The target is a DUF6894 domain-containing protein from Microvirga.

Target sequence: MPRFFVHVRSNGHCWSYDEFGLDFPDVETARRRTLRAAHDLIGVFAARGQDPRDHAVEIENEAGEVVWHMPFSELFLRDL

Starting binder sequence: MPESHRLRVELEDDGDTAVVTVTGRDAAGVEFQSRLRFAIPVDELRDDEDDREDLADALFMLLTLHDPGVRWDYDLVRDEVRRVLR

In silico complex, binder last:
């Protein structure tokens, strides 16, 4: 089962590297699970009456290739 | 929530980075562990609440990735970050 590393970049400077990674059967599963995690975090911001933070997520495979990149702004494109 | 049954955060100072180890239990009660390398020195994390919130955000996402069946409490994650950085 391939391993994927989910990295989080925060607005302006902070870079969080996932050192252990997680096993998913494919990129699409890793993408879906990461989307869900990001939506849950955005839900926290919304419940507190806050605008979404300018984070981005990246998924790397074991070869060090970025297989998916998504800024939070793409998740929060419509009014709520 | 000093007890280690649901979530425990440990922090190591690696000079230019904070190395953060998180230990938790999934919905089946099985312990898991993950590690972040956060590109901020520990001293800066102690002095800047925005950086601590960014760390808590990243930890929340990792925990949710490990077990999407558990709705992790963001305030618990943030409180653990605050505790280890006191």
């Amino acid at each position: 089962m391939p391993r994927f590393f989910v990295h989080v970049r925060s607005n302006g400077h902070c870079w969080s590297y996932d050192e252990f990674g997680l096993d998913f059967p494919d990129v699409e599963t890793a993408r879906r699970r990461t989307l869900r995690a990001a939506h849950d975090l955005i839900g926290v911001f919304a419940a507190r009456g806050q605008d979404p933070r300018d984070h981005a997520v990246e998924i790397e495979n074991e070869a060090g290739e970025v297989v998916w990149h998504m800024p939070f702004s793409e998740l929060f494109l419509r009014d709520l | 929530m000093p007890e280690s049954h649901r979530l425990r955060v440990e922090l190591e100072d690696d000079g230019d980075t904070a190395v953060v180890t998180v230990t938790g239990r999934d919905a089946a009660g099985v312990e898991f562990q993950s590690r972040l390398r956060f590109a901020i020195p520990v001293d800066e994390l102690r002095d800047d609440e925005d950086d601590r919130e960014d760390l808590a955000d990243a930890l929340f996402m990792l925990l949710t990735l490990h077990d999407p069946g558990v709705r992790w409490d963001y305030d618990l994650v943030r409180d653990e970050v605050r505790r280890v950085l006191r």

Every structure here is computed rather than measured, as is every gain, loss or tie.

What happens when the starting binder takes the swaps A39L and R71G?

Prediction: The mutant scores about level with the start, which remains the baseline. Loop residue 39 keeps its backbone hydrogen bond to target W15, and leucine adds contact with W15 and Y17, to no evident benefit. Position 71 has no lasting target contact either way.

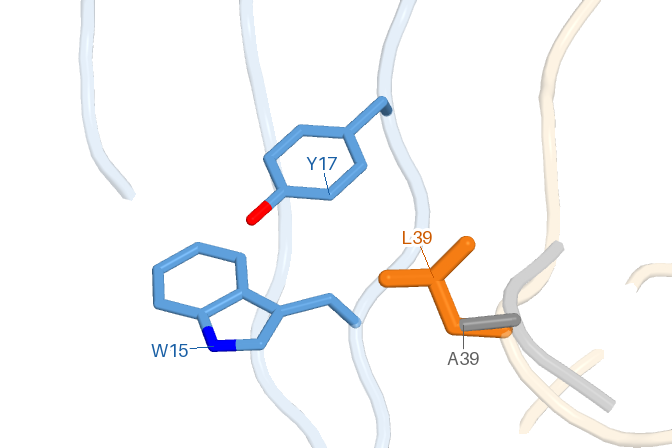
A39L beside target W15 and Y17, with the old side chain gray, the new one orange and target residues blue. Throughout, dashed lines are the polar contacts of just the one model drawn; the text goes by what most predictions agree on, which may be fewer bonds.

How does the starting binder respond to E12R and L62Q?

Prediction: Modelled binding is stronger, and this mutant becomes the baseline. In helix 2, L62 only grazes target D18, whereas glutamine hydrogen-bonds to D18 and the backbone of target V6. Satisfying these polar groups probably helps, though E12R, off the interface in strand 1, may contribute.

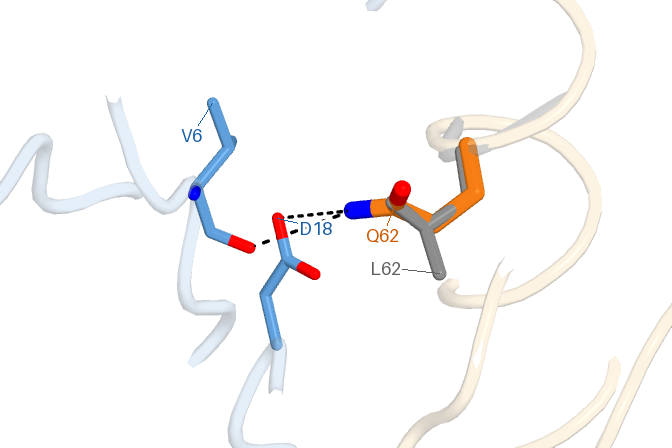
L62Q with target V6 and D18.

What do D50E and M61S, both in helix 2, do?

Prediction: The mutant scores far below the baseline and is dropped. M61 nestles against target A37, A38 and L41, of which serine reaches only L41, probably leaving a hydrophobic patch poorly filled. Position 50 also loses its faint contact with target R53.

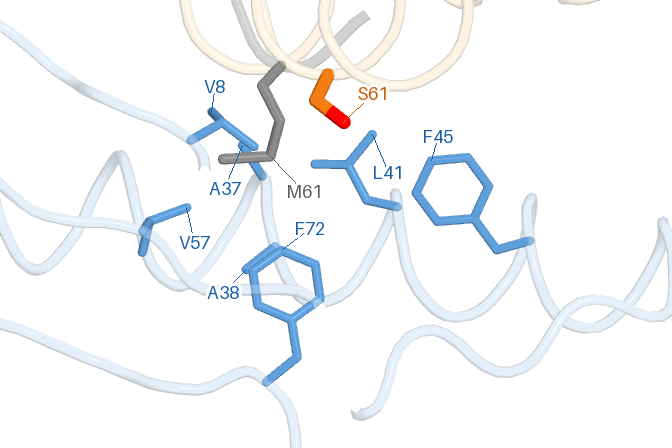
M61S among target V8, A37, A38, L41, F45, V57 and F72.

What follows from S34A and F60Y?

Prediction: Computed binding is essentially unchanged, so the baseline stays. Either ring at helix 2 position 60 lies against target D40, L41 and V44, and the added hydroxyl finds no hydrogen-bond partner there. Position 34, in strand 3, is marginal to the interface in both forms.

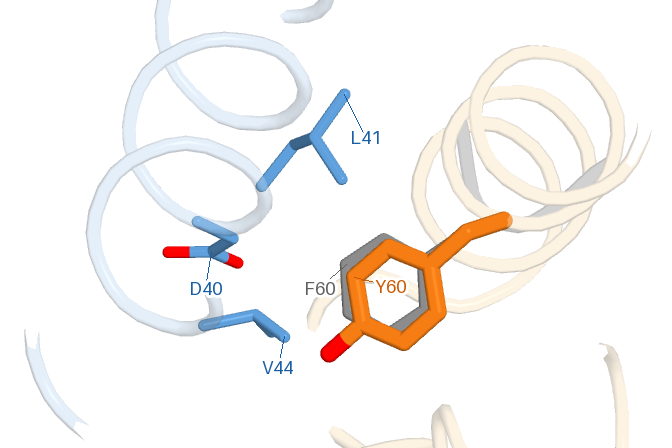
F60Y with target D40, L41 and V44.

How does helix 2 fare with Q62R and L65K?

Prediction: Binding is predicted to be far weaker, and neither swap is kept. R62 gains a salt bridge to target D18 but lacks glutamine's bond to the V6 backbone. K65 retains target V6, L22 and T34 while losing R33 and A37. Burying charge in this largely nonpolar site may cost more than the bridge repays.

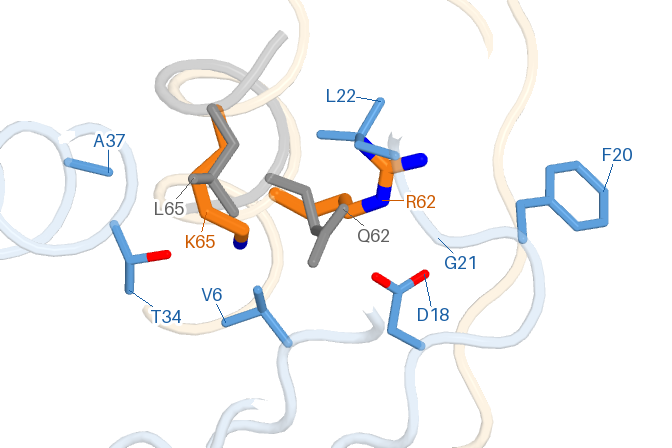
L65K and Q62R with target residues including V6, D18, L22, T34 and A37.

What is the effect of D54M and D57G in the same helix?

Prediction: This mutant scores above the baseline and replaces it. D54 touches target S10 and pairs with R53, while methionine instead reaches target W15, F45, H55 and F72. Glycine gives up D57's hydrogen bond to H55 and most contact with target L41 and F45. A flexible nonpolar chain plausibly suits this aromatic surface better than two carboxylates, but neither swap is tested alone.

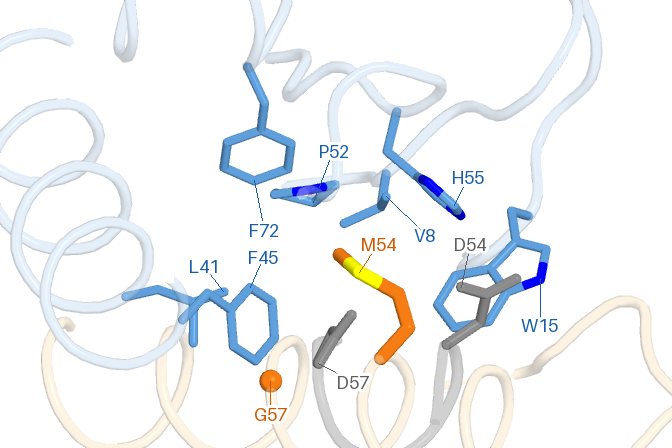
D54M and D57G with target residues including W15, L41, F45, H55 and F72.

Where do R37Y and A58L leave the design?

Prediction: It scores below the baseline, which stands. In strand 3, tyrosine keeps the backbone bond to target Y17 but trades arginine's salt bridge with target E19 for a hydrogen bond. L58 in helix 2 presses against target V8 and W15, while binder Q62 loses its bond to D18. The polar losses may outweigh the added packing.

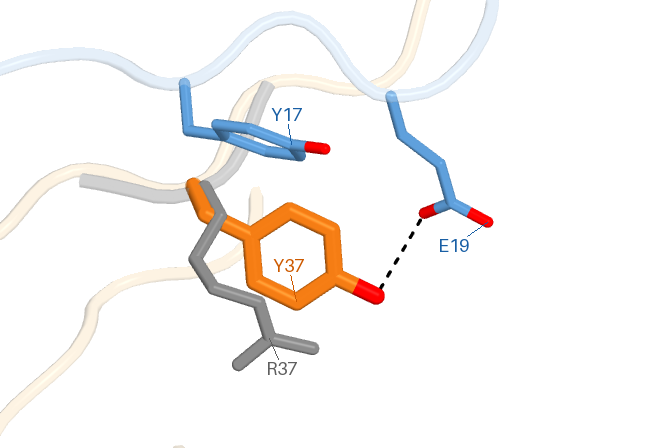
R37Y with target Y17 and E19.

What about R37E together with L55S?

Prediction: Modelled binding is much weaker, and both swaps are discarded. E37 puts negative charge beside target E19, the binder shifts, and its backbone bonds to target Y17 and E19 disappear. Repulsion is a likely cause, although helix 2 position 55 also loses a light touch on target W15.

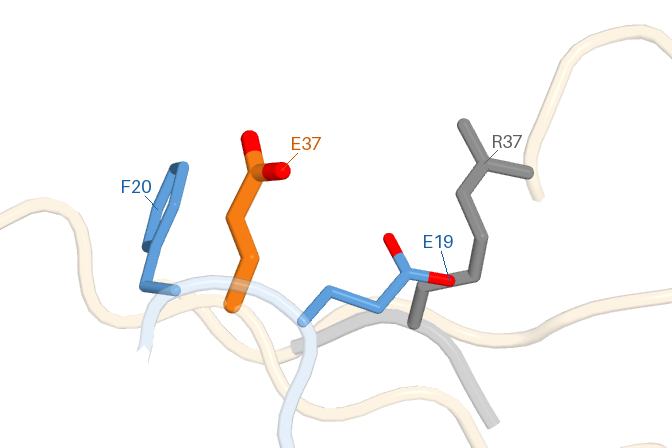
R37E near target E19 and F20, with the old binder laid onto the new pose.

How do Q62E and P68L compare with the baseline?

Prediction: The pair scores far below it and is set aside. Glutamate resembles glutamine in shape but lacks the amide donor, so the hydrogen bond to target D18 gives way to probable repulsion. Loop position 68 touches target R33 either way, though removing proline could loosen the loop.

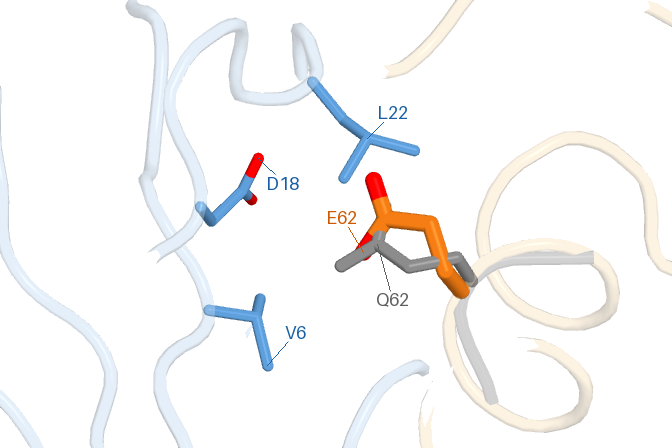
Q62E with target V6, D18 and L22.

What comes of R35T and F38M in strand 3?

Prediction: Expected binding is about the same, and the baseline holds. T35 loses contact with target F20 but preserves the backbone bond to E19, while M38 covers target W15 and S16 as phenylalanine does. Arginine thus seems dispensable at 35.

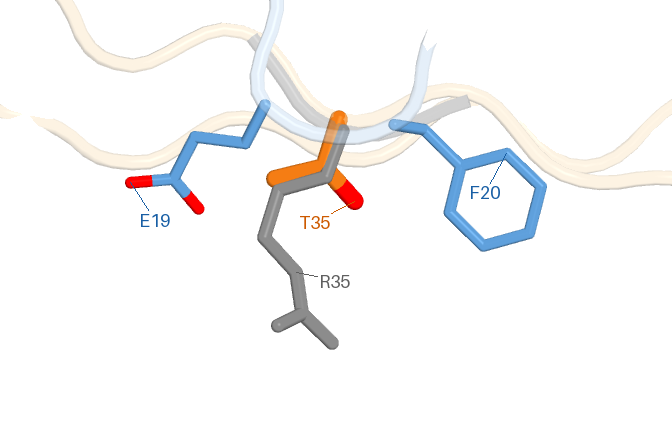
R35T with target E19 and F20.

What happens with L36I and D75E?

Prediction: The mutant scores far below the baseline and is not kept. Strand 3 residue 36 moves from target D18 to S16 and Y17, and binder Q62 loses its D18 bond. In helix 3, E75 maintains the salt bridge to target R48. Isoleucine's branching near the backbone may disturb the fit, but the contacts only partly explain so large a drop.

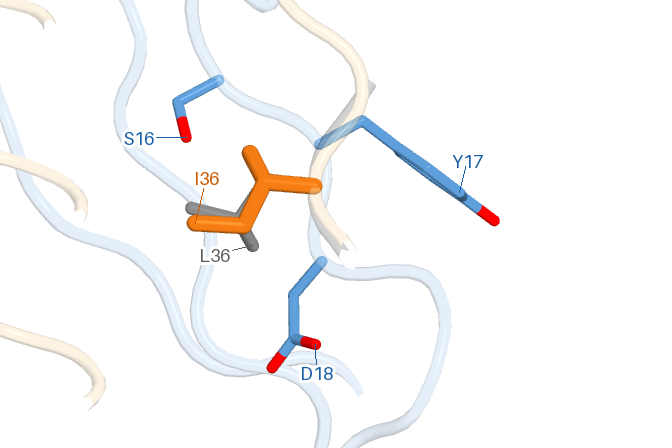
L36I with target S16, Y17 and D18.

How does the binder take R35H and H66V?

Prediction: Computed binding is far weaker, leaving the baseline in place. H35 keeps the backbone bond to target E19 and contact with F20, but no longer rests against E19. At the end of helix 2, V66 meets target L22 as histidine does. These modest changes explain little, though binder Q62 again loses its D18 bond.

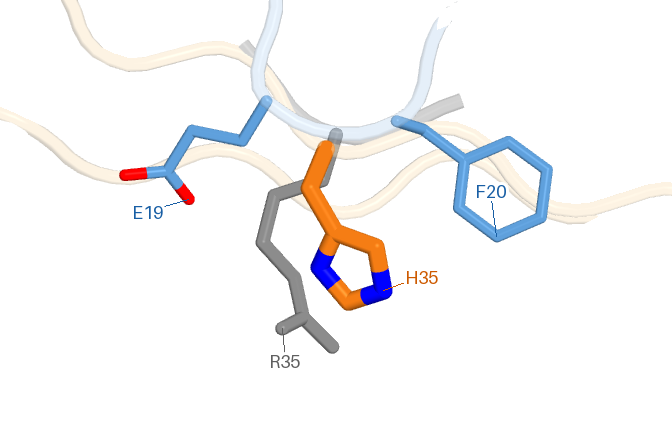
R35H with target E19 and F20.

What results from R37F and D75K?

Prediction: This mutant scores far below the baseline and goes no further. F37 lies against target Y17 and E19 but cannot form a salt bridge, and K75 loses the bridge to target R48. Removing both charge pairs is the likely cost, even though binder R35 now pairs with E19.

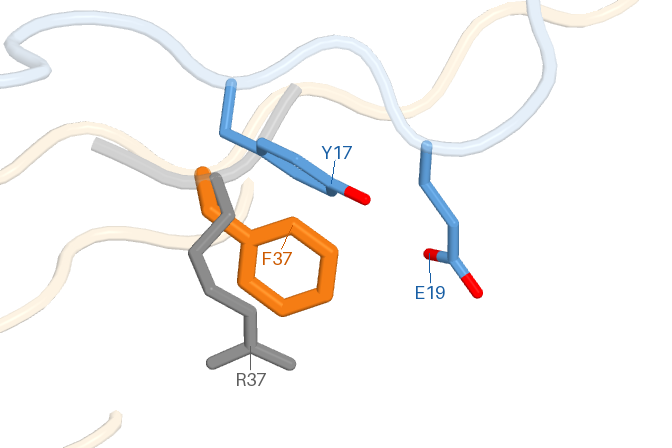
R37F with target Y17 and E19.

What do F38Y and Y74W bring?

Prediction: Much weaker modelled binding, so neither is retained. Y38 keeps target W15 and S16 and adds a hydrogen bond to S16. In helix 3, W74 meets the same target residues as tyrosine: L41, V44, F45 and R48. The larger side chains may strain the fit, since binder E53 and M61 lose contacts with target Q50 and F72 respectively, but the cause is unclear.

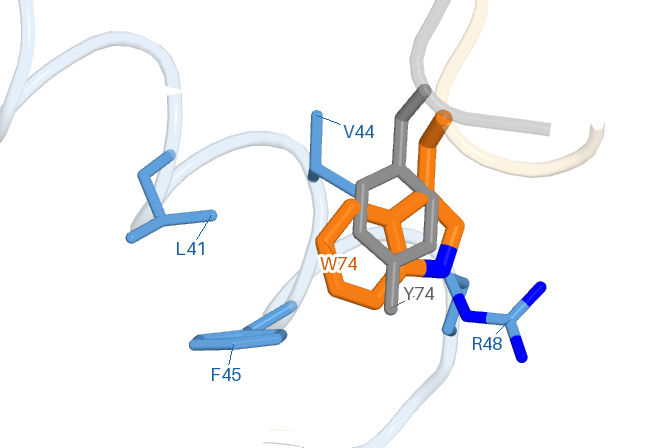
Y74W with target L41, V44, F45 and R48.

How does a mutant with F38L and D50R fare?

Prediction: It scores above the baseline, and both swaps carry forward. Leucine covers target W15 and S16 just as phenylalanine does, and position 50 has no stable target contact before or after. The contacts do not explain the gain or reveal which swap supplies it.

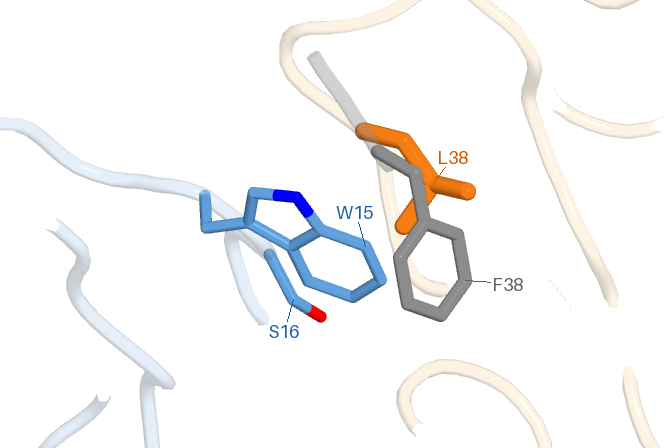
F38L with target W15 and S16.

What is the effect of I40A and L55A?

Prediction: Binding is expected to be weaker, and the baseline stays. Shortening loop residue 40 nearly removes its contact with target W15, although A55 now sits against that ring. Binder M54 and M61 lose target F45 and F72 respectively, suggesting looser hydrophobic packing.

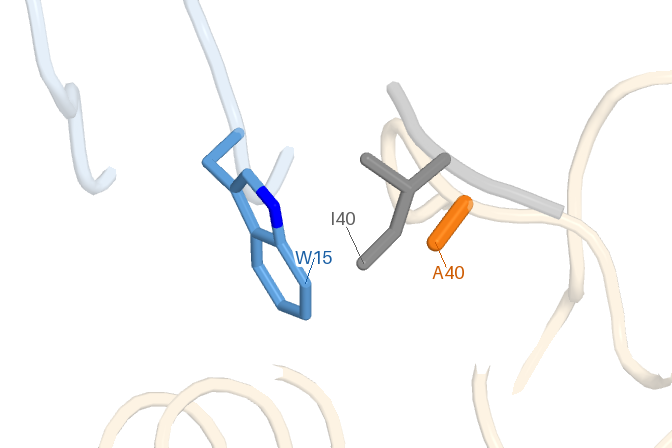
I40A with target W15.

Where do A28D and Y74F land?

Prediction: The mutant scores on a par with the baseline and is not adopted. F74 keeps target L41, V44, F45 and R48 but loses Q50, which hydrogen-bonds to binder E53 instead. Loop position 28 stays off the interface. At 74, the ring appears to matter more than the hydroxyl.

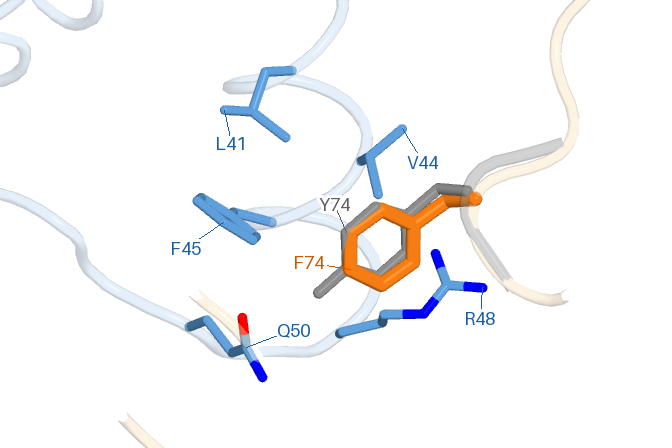
Y74F with target L41, V44, F45, R48 and Q50.

The best design overall carries E12R, F38L, D50R, D54M, D57G and L62Q. It scores far above the start, with a confidently predicted interface.

Final sequence: MPESHRLRVELRDDGDTAVVTVTGRDAAGVEFQSRLRLAIPVDELRDDERDREMLAGALFMQLTLHDPGVRWDYDLVRDEVRRVLR

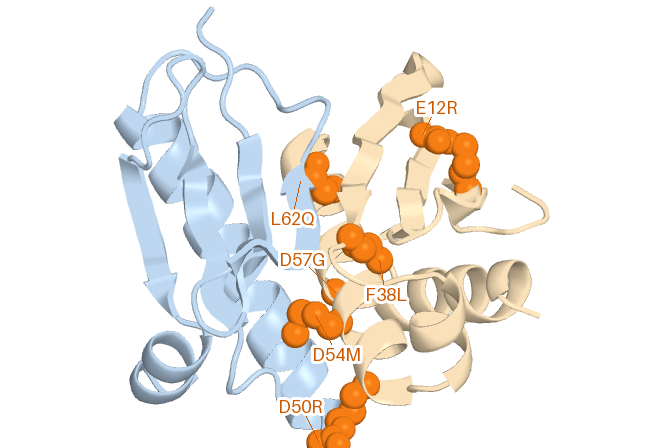
The whole final complex, with the target pale blue, the binder pale orange and side chains that differ from the start as orange spheres.

The predictions favor a binder whose positions 35, 37 and 39 pair backbone to backbone with target E19, Y17 and W15. They favor arginine at 37 opposite target E19, neutral glutamine at 62 beside target D18, and aspartate at 75 facing target R48. Nonpolar binder side chains carry much of the rest: L38, I40 and M54 around target W15, F60 and M61 along the target helix bearing L41, L65 against target V6 and L22, and tyrosine or phenylalanine at 74 over target V44 and F45.

Because the swaps come in pairs, lessons about single positions remain inferences. With that caution, the predictions argue against charge at binder positions 62 and 65, replacing R37, a positive residue at 75, shrinking 40 or 61, isoleucine at 36, and bulkier aromatics at 38 and 74.